Tuning a nanobody against an Asp23/Gls24 family protein

The starting design is a 116-residue nanobody, modeled against an Asp23/Gls24 family envelope stress response protein from Nocardiopsaceae, or possibly one domain of it. All structures and effects on binding here are computed estimates, untested by experiment.

Target sequence: MRGDVASEGRRIADTVSGLPDIEGLSSGSLGTVCTPVPGGRIEGVALRDDSVQVGVVVRLGRPLPEIAADVHDAVLAMVPGRRVHVSIEDVAPDPAGTVTPPVR

Starting nanobody: EVQLVESGGGQVETGGSLRLSCQASGSISSFRAMAWFRQRPGKEREFVATIIIKTDITTYGSSVKGRFTISRDNAKSTVYLQMNSLKPEDTAVYYCYALRGGEESWGQGTQVTVSS

Modelled complex:
């Protein structure tokens, strides 16, 4: 039995947003990766009974599977015993103060 | 099976500091992650801090960020939680968690009591 779903969702979102390869969160192309809360929703984190899904926008650099694995492990270490699913929803340009094209 | 043993708990006054240790059986250099959780009186277990072993990426719960620091010493197979600026609401049993391969492991917990 969980306590506050909104608090858990916000904590996961904040942690994932702070990871070094992550530009931000994304609810996905269908907008379904989210957690409903009073007055809105938490974008990019879907809390379900036995699982957590996170949708991320990544900065290109390291291989995407390695980034996804790091996100997976960070989230799993916050919600032990649940399944964790990571979706890389988009790749963003370098945030070096101006818009920079994505690295191919 | 990984065995985890926490130590360093105790009683301390508000504003004080404690350092918790979690010693793992075997080497932690191949672990994926280690973390600290806590269970406050009457509350569910909650996330405190994690470290991704390969990359040293660390993350913190919002109520402890800036006050607590997770770190590790591979040579001692140990993960630490440095707890500064302690408050009565930090009173809890603190549990060590480890992820190795696909296996999750928990310690038995250590009591931290912060008096007013």
């Amino acid at each position: 039995m969980r306590g506050d779903v909104a608090s858990e969702g916000r904590r996961i979102a904040d942690t994932v947003s702070g990871l070094p390869d992550i530009e931000g969160l994304s609810s996905g192309s269908l907008g379904t990766v989210c957690t409903p809360v009073p007055g809105g929703r938490i974008e990019g984190v879907a809390l379900r009974d036995d699982s957590v899904q996170v949708g991320v926008v990544v900065r290109l650099g390291r291989p995407l599977p390695e980034i996804a694995a790091d996100v997976h492990d960070a989230v799993l270490a916050m919600v032990p015993g649940r399944r964790v699913h990571v979706s890389i929803e988009d790749v963003a340009p370098d945030p070096a103060g101006t818009v920079t094209p994505p690295v191919r | 099976e990984v065995q985890l043993v926490e130590s360093g708990g105790g009683q301390v006054e508000t504003g004080g500091s404690l350092r918790l240790s979690c010693q793992a059986s075997g080497s932690i250099s191949s672990f994926r992650a280690m973390a600290w959780f806590r269970q406050r009186p009457g509350k569910e277990r909650e996330f405190v801090a994690t470290i991704i072993i390969k990359t040293d990426i660390t993350t913190y719960g919002s109520s402890v960020k800036g006050r607590f620091t997770i770190s590790r010493d591979n040579a001692k197979s140990t993960v630490y939680l440095q707890m500064n600026s302690l408050k009565p609401e930090d009173t809890a049993v603190y549990y060590c968690y480890a992820l190795r391969g696909g296996e999750e492991s928990w310690g038995q917990g250590t009591q931290v009591t912060v008096s007013s």

Residues are numbered sequentially along each chain, without an antibody numbering scheme. The nanobody sits on helices and adjoining loops of the target. Its CDR1 Arg32 forms a salt bridge with target Asp73. In CDR2, Ile52 lies against target Asp73 and Ala74, Ile57 against Pro20, and Thr59 against Thr15. In CDR3, Tyr97 covers target Ala77 and Pro80, Leu99 meets Asp73 and Leu76, and Glu104 touches Pro80 while hydrogen bonding to the Gly81 backbone. Framework residues Phe37, Phe47 and Trp106 together cover target Ala77, Met78 and Pro80.

Each candidate is built from the best design so far, called the baseline, and compared with it.

Where does G101R land relative to the starting design? Above it in predicted binding, so it becomes the baseline. Neither glycine nor arginine at this CDR3 position holds a steady contact here. Elsewhere, binder Arg32 gains a salt bridge with target Asp70, Thr55 replaces Ile57 against target Pro20, and Lys54 nears the like-charged target Arg62, while binder Phe37 and Ile52 lose some packing. The benefit may be indirect, through loop shape or added positive charge near an acidic surface.

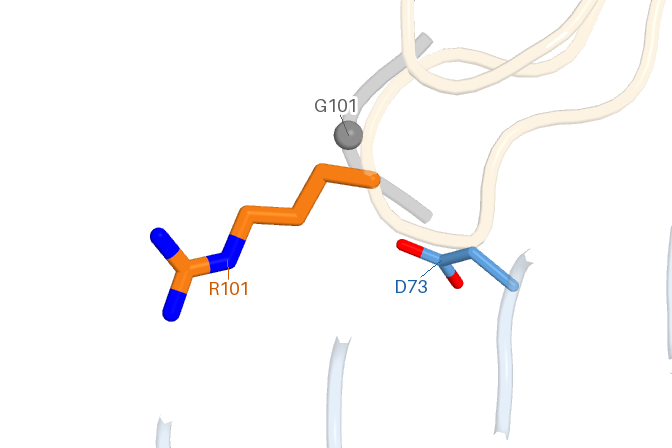
G101R near target Asp73, with the old binder laid onto the new pose, the old side chain gray, the new one orange and target residues blue. These views use one predicted model apiece and draw its polar contacts as dashes; the discussion ignores those that don't recur across predictions.

Does Y97A make the binder less sticky? Yes, far less, by prediction. The CDR3 tyrosine covers target Ala77 and Pro80, whereas the alanine candidate has no reliable modeled placement. A methyl group is probably too small to cover this nonpolar patch.

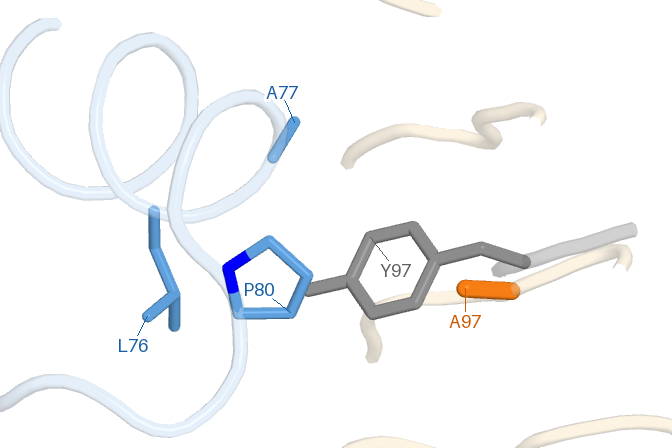
Y97A with target Leu76, Ala77 and Pro80.

If the binder carried L99G, would binding get stronger? No, it is predicted to weaken. Leucine in CDR3 rests on target Asp73 and Leu76, and glycine keeps no lasting contact. New packing by binder Arg32 and Ile52 apparently cannot make up for the missing side chain.

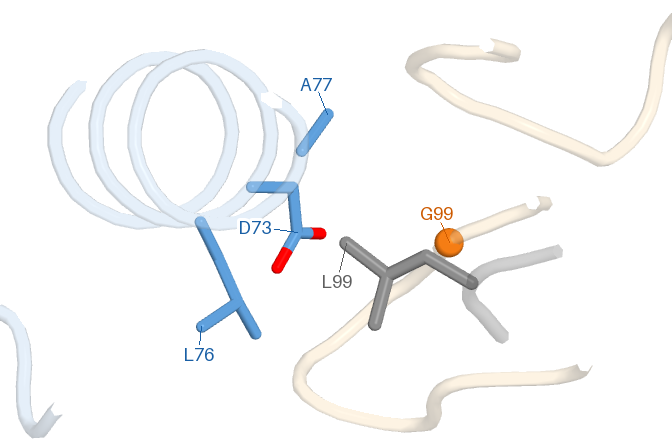
L99G with target Asp73, Leu76 and Ala77.

How does R32D compare with the baseline? It falls far below in predicted binding. Arginine pairs with target Asp70 and Asp73, but with aspartate the model finds no convincing pose. A negative charge facing these acids is likely repelled.

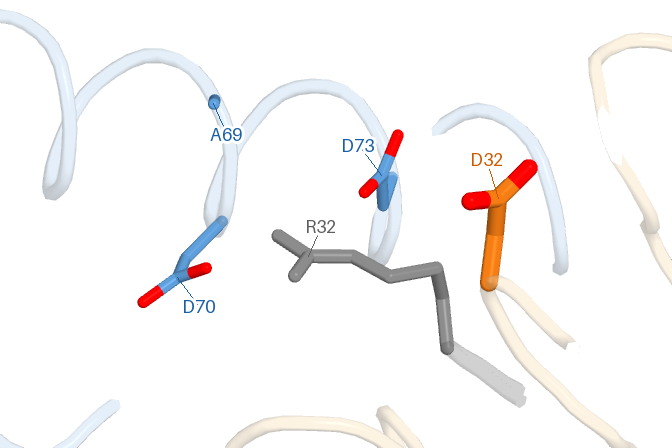
R32D with target Ala69, Asp70 and Asp73.

With L99V, does the binder lose stickiness? No, it is predicted to become stickier, and the edit joins the baseline. Valine keeps the contact with target Asp73 and gives up Leu76. Binder Tyr97 now hydrogen bonds to that leucine's backbone, and binder Arg32 packs against target Ala69 and Asp70. The shorter side chain may let its neighbors settle closer.

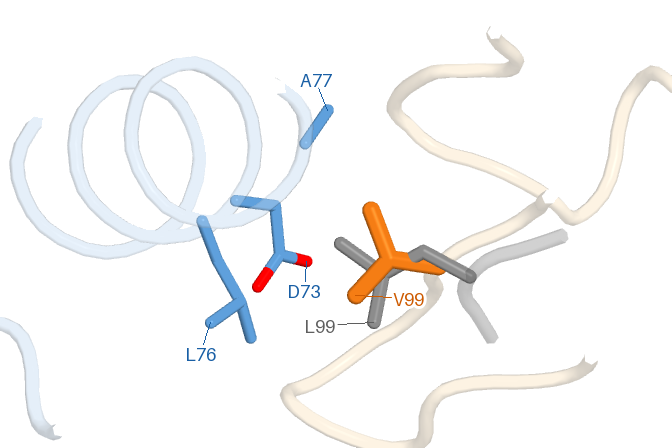
L99V with target Asp73, Leu76 and Ala77.

Would R32K strengthen binding? No, the model expects it to weaken. Arginine lies along target Ala69, Asp70 and Asp73, whereas lysine touches His72 and Asp73 and forms no salt bridge. Positive charge alone evidently does not reproduce arginine's fit.

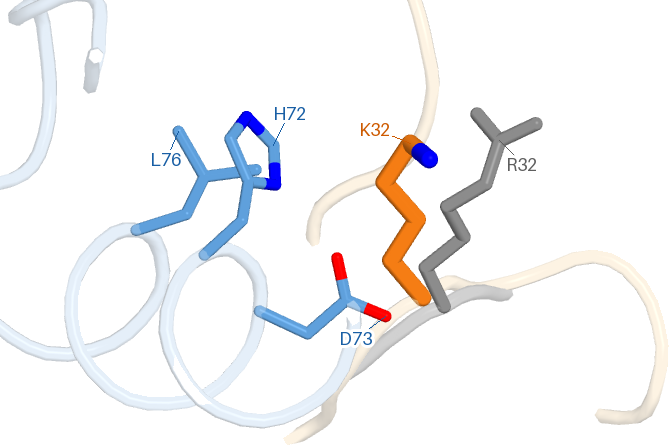
R32K with target His72, Asp73 and Leu76, the old binder laid onto the new pose.

Where does Y97W land? Far below the baseline, in the prediction. Tryptophan still covers target Ala77 and Pro80 and also touches Leu76, but tyrosine's hydrogen bond to the Leu76 backbone is gone. The larger ring may fit this space poorly despite its added contact.

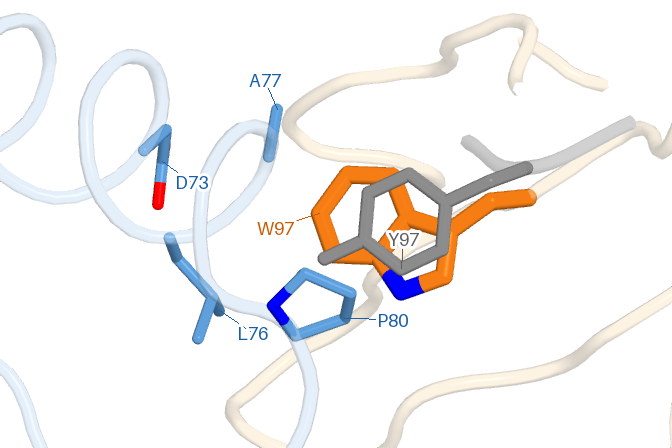
Y97W with target Asp73, Leu76, Ala77 and Pro80.

Is the binder less sticky with R100K? No, it is predicted to be about equally sticky, and the baseline stays. Both side chains only graze target Asp73 from CDR3, so exchanging one positive residue for another probably disturbs little.

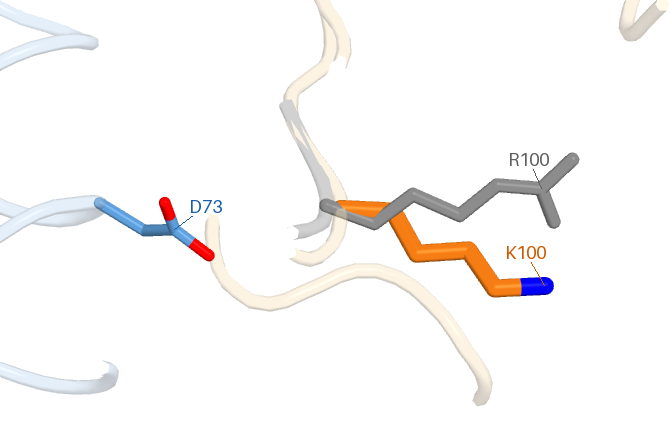
R100K with target Asp73.

Would R32L+G102R make binding stronger? No, predicted binding weakens. Leucine at 32 touches target Asp70, Asp73 and Ala74 but cannot form salt bridges. Arginine at 102, in CDR3, retains glycine's backbone hydrogen bond to target Asp73 and adds contact with His72. Binder Tyr97 loses its hydrogen bond, and binder Lys54 leaves target Arg62. The decline cannot be assigned to either edit alone.

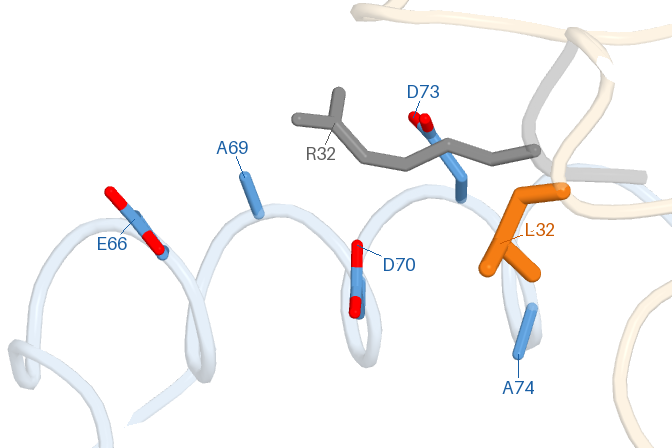
R32L with target Glu66, Ala69, Asp70, Asp73 and Ala74.

How does V99Y stand against the baseline? Far below it in modeled binding. Valine sits against target Asp73, while tyrosine leaves the complex without a dependable pose. An aromatic ring is probably too bulky this close to the helix.

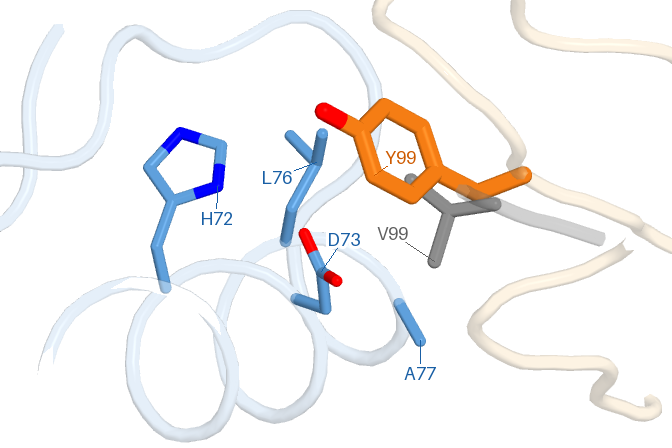
V99Y with target His72, Asp73, Leu76 and Ala77.

Does R32M+E104V reduce stickiness? No, the prediction is about level, and neither edit is kept. Methionine trades arginine's salt bridges for packing on target Asp70, Asp73 and Ala74. Valine at 104 keeps target Leu76 but loses Pro80 and the Gly81 hydrogen bond, while binder Val99 gains target Ala77. Nonpolar packing may offset the lost polar contacts, though the edits' separate effects are unknown.

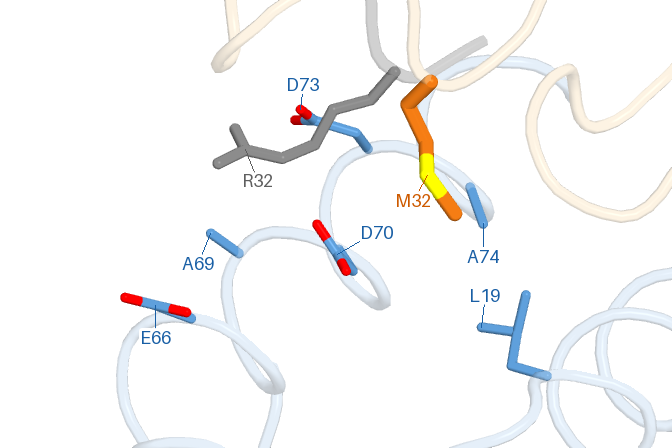
R32M with target Leu19, Glu66, Ala69, Asp70, Asp73 and Ala74.

If the binder carried T59E, would it bind more strongly? No, it is expected to bind about the same, so threonine stays. This CDR2 threonine touches target Arg11 and hydrogen bonds to Thr15. Glutamate loses that bond, packs against Arg11 and Met78, and approaches the like-charged Asp14. Gains and losses plausibly cancel.

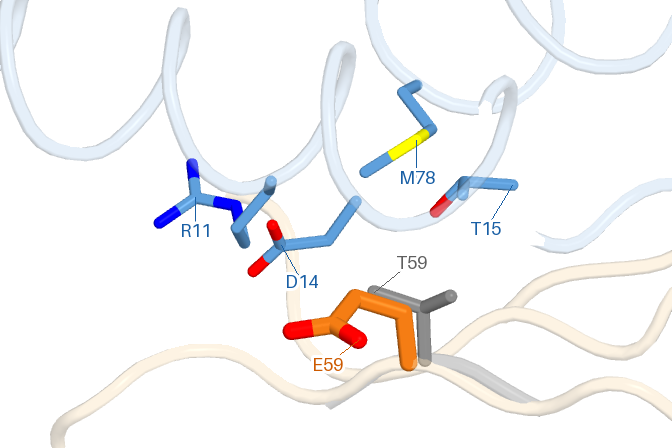
T59E with target Arg11, Asp14, Thr15 and Met78.

Where does V99I fall? Far below the baseline in predicted binding. Isoleucine adds target Leu76 to valine's Asp73 contact, but binder Tyr97 and Glu104 lose their hydrogen bonds to the target backbone, and Glu104 leaves Pro80. Leucine is the same size and is tolerated earlier, so shape seems to matter: extra bulk on a side chain branched near the backbone may displace its neighbors.

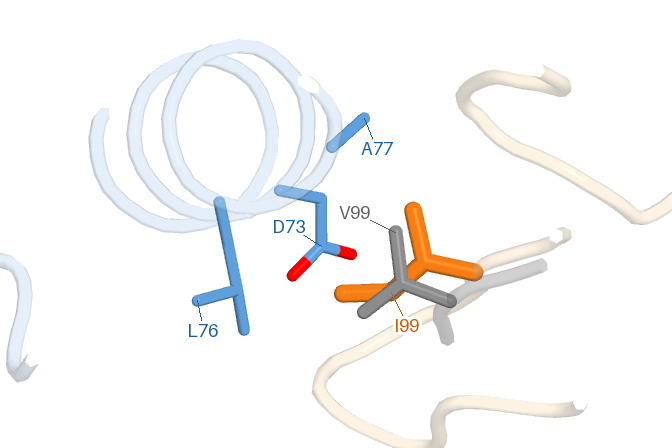
V99I with target Asp73, Leu76 and Ala77.

With T59N+Y97L, does the binder become less sticky? No, it is predicted to be stickier, and both edits enter the baseline. Asparagine keeps threonine's contacts with target Arg11 and Thr15 and adds a hydrogen bond to the Arg11 backbone. Leucine covers target Ala77 and Pro80 without tyrosine's hydrogen bond, and binder Val99 gains Ala77. Either edit or both could be responsible, but position 97 evidently can do without a ring.

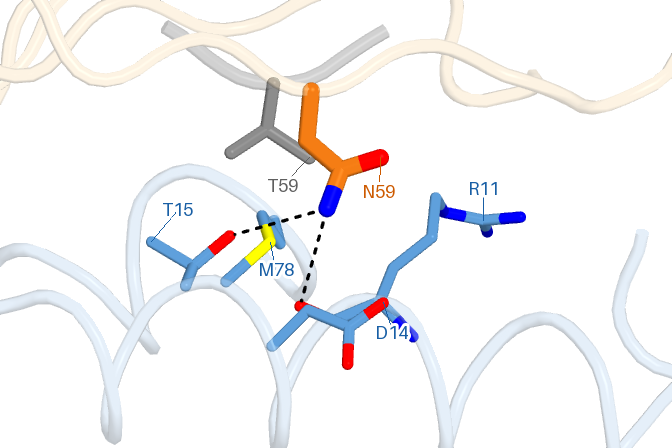
T59N with target Arg11, Asp14, Thr15 and Met78.

Would A35V tighten binding? No, it is predicted to weaken it greatly. The CDR1 alanine only brushes target Ala77, and valine presses against it. Meanwhile binder Arg32, Phe37 and Ile52 lose target Ala69, Met78 and Leu19, respectively. The added bulk may act as a wedge between the surfaces.

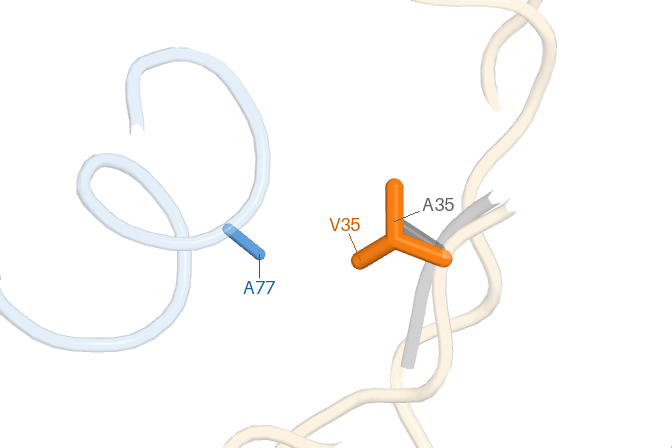
A35V with target Ala77.

Where does G102I land relative to the baseline? Far below, according to the model. Glycine hydrogen bonds to target Asp73 through its backbone, and the isoleucine candidate has no trustworthy pose. Since arginine here preserves that bond, the trouble may be isoleucine's branching, which restricts backbone shape.

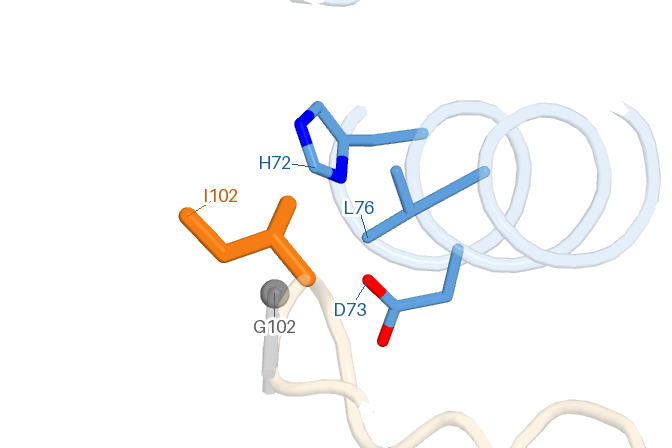
G102I with target His72, Asp73 and Leu76, the candidate laid onto the earlier design's pose.

Does E104L cost the binder stickiness? No, predicted binding is about equal, and glutamate stays. Leucine retains the packing on target Leu76 and Pro80 without the hydrogen bond to Gly81. That bond appears dispensable when a nonpolar side chain covers the same surface.

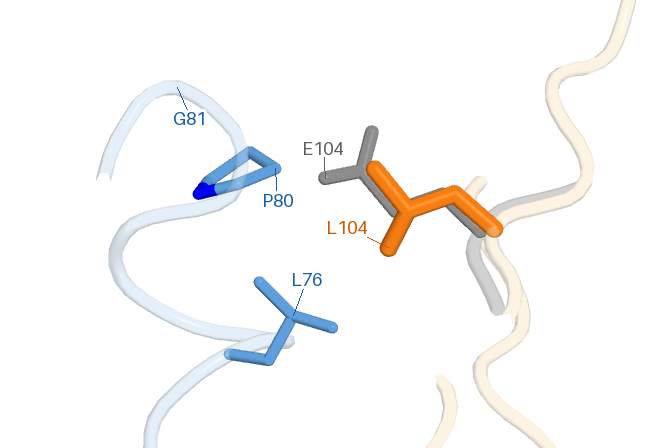
E104L with target Leu76, Pro80 and Gly81.

Would binding get stronger with R101K? No, it is expected to stay about the same, and arginine is retained. In this baseline, position 101 hydrogen bonds to target Asp73 through its backbone, which lysine does too while keeping the positive charge.

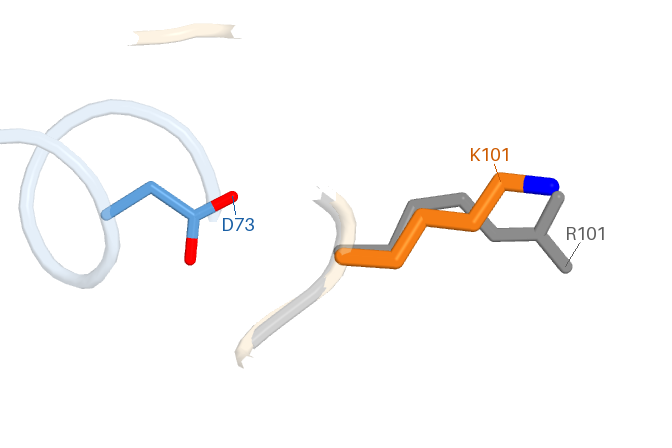
R101K with target Asp73.

How does R32S compare with the baseline? It is on par in predicted binding and is not adopted. Serine gives up the salt bridges and the packing on target Ala69 and Asp70, but touches Asp73 and hydrogen bonds to it. The salt bridges thus seem replaceable in this background, although the contacts do not fully explain why serine holds level where lysine falls short.

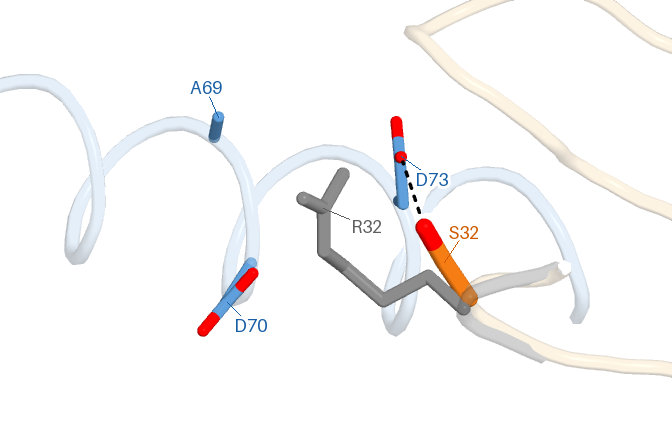
R32S with target Ala69, Asp70 and Asp73.

The best design overall carries T59N+Y97L+L99V+G101R. It is predicted to bind far better than the start, with a confidently modeled interface.

Final nanobody: EVQLVESGGGQVETGGSLRLSCQASGSISSFRAMAWFRQRPGKEREFVATIIIKTDITNYGSSVKGRFTISRDNAKSTVYLQMNSLKPEDTAVYYCLAVRRGEESWGQGTQVTVSS

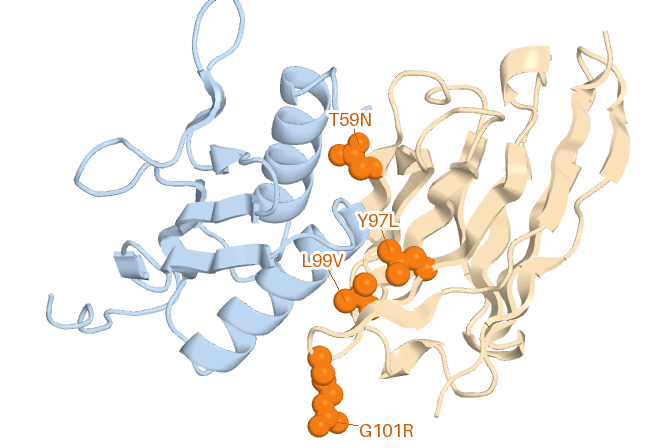
The whole final complex, with the target pale blue, the binder pale orange and side chains that differ from the start as orange spheres.

What does this target want from a binder? The predictions favor closely fitted nonpolar cover over its Leu76, Ala77, Met78 and Pro80. On the binder, that means valine at 99, alanine at 35, and leucine (tried only alongside Asn59) or tyrosine at 97, supported by Phe37, Phe47 and Trp106. Position 104 accepts glutamate or leucine. In CDR2, Ile52, Thr55 and Ile57 cover target Thr15 and Gly18 to Pro20, while Asn59 supplies hydrogen bonds to target Arg11 and Thr15.

Around the target's acidic Asp70 and Asp73, the predictions favor hydrogen bond donors: arginine or serine at binder position 32, and the backbone of 101 and 102, with arginine or lysine at 101 and glycine at 102. They disfavor aspartate or lysine at 32, valine at 35, alanine or tryptophan at 97, glycine, isoleucine or tyrosine at 99, and isoleucine at 102. In these models, a side chain that adds a contact can still weaken binding, especially when its neighbors lose theirs.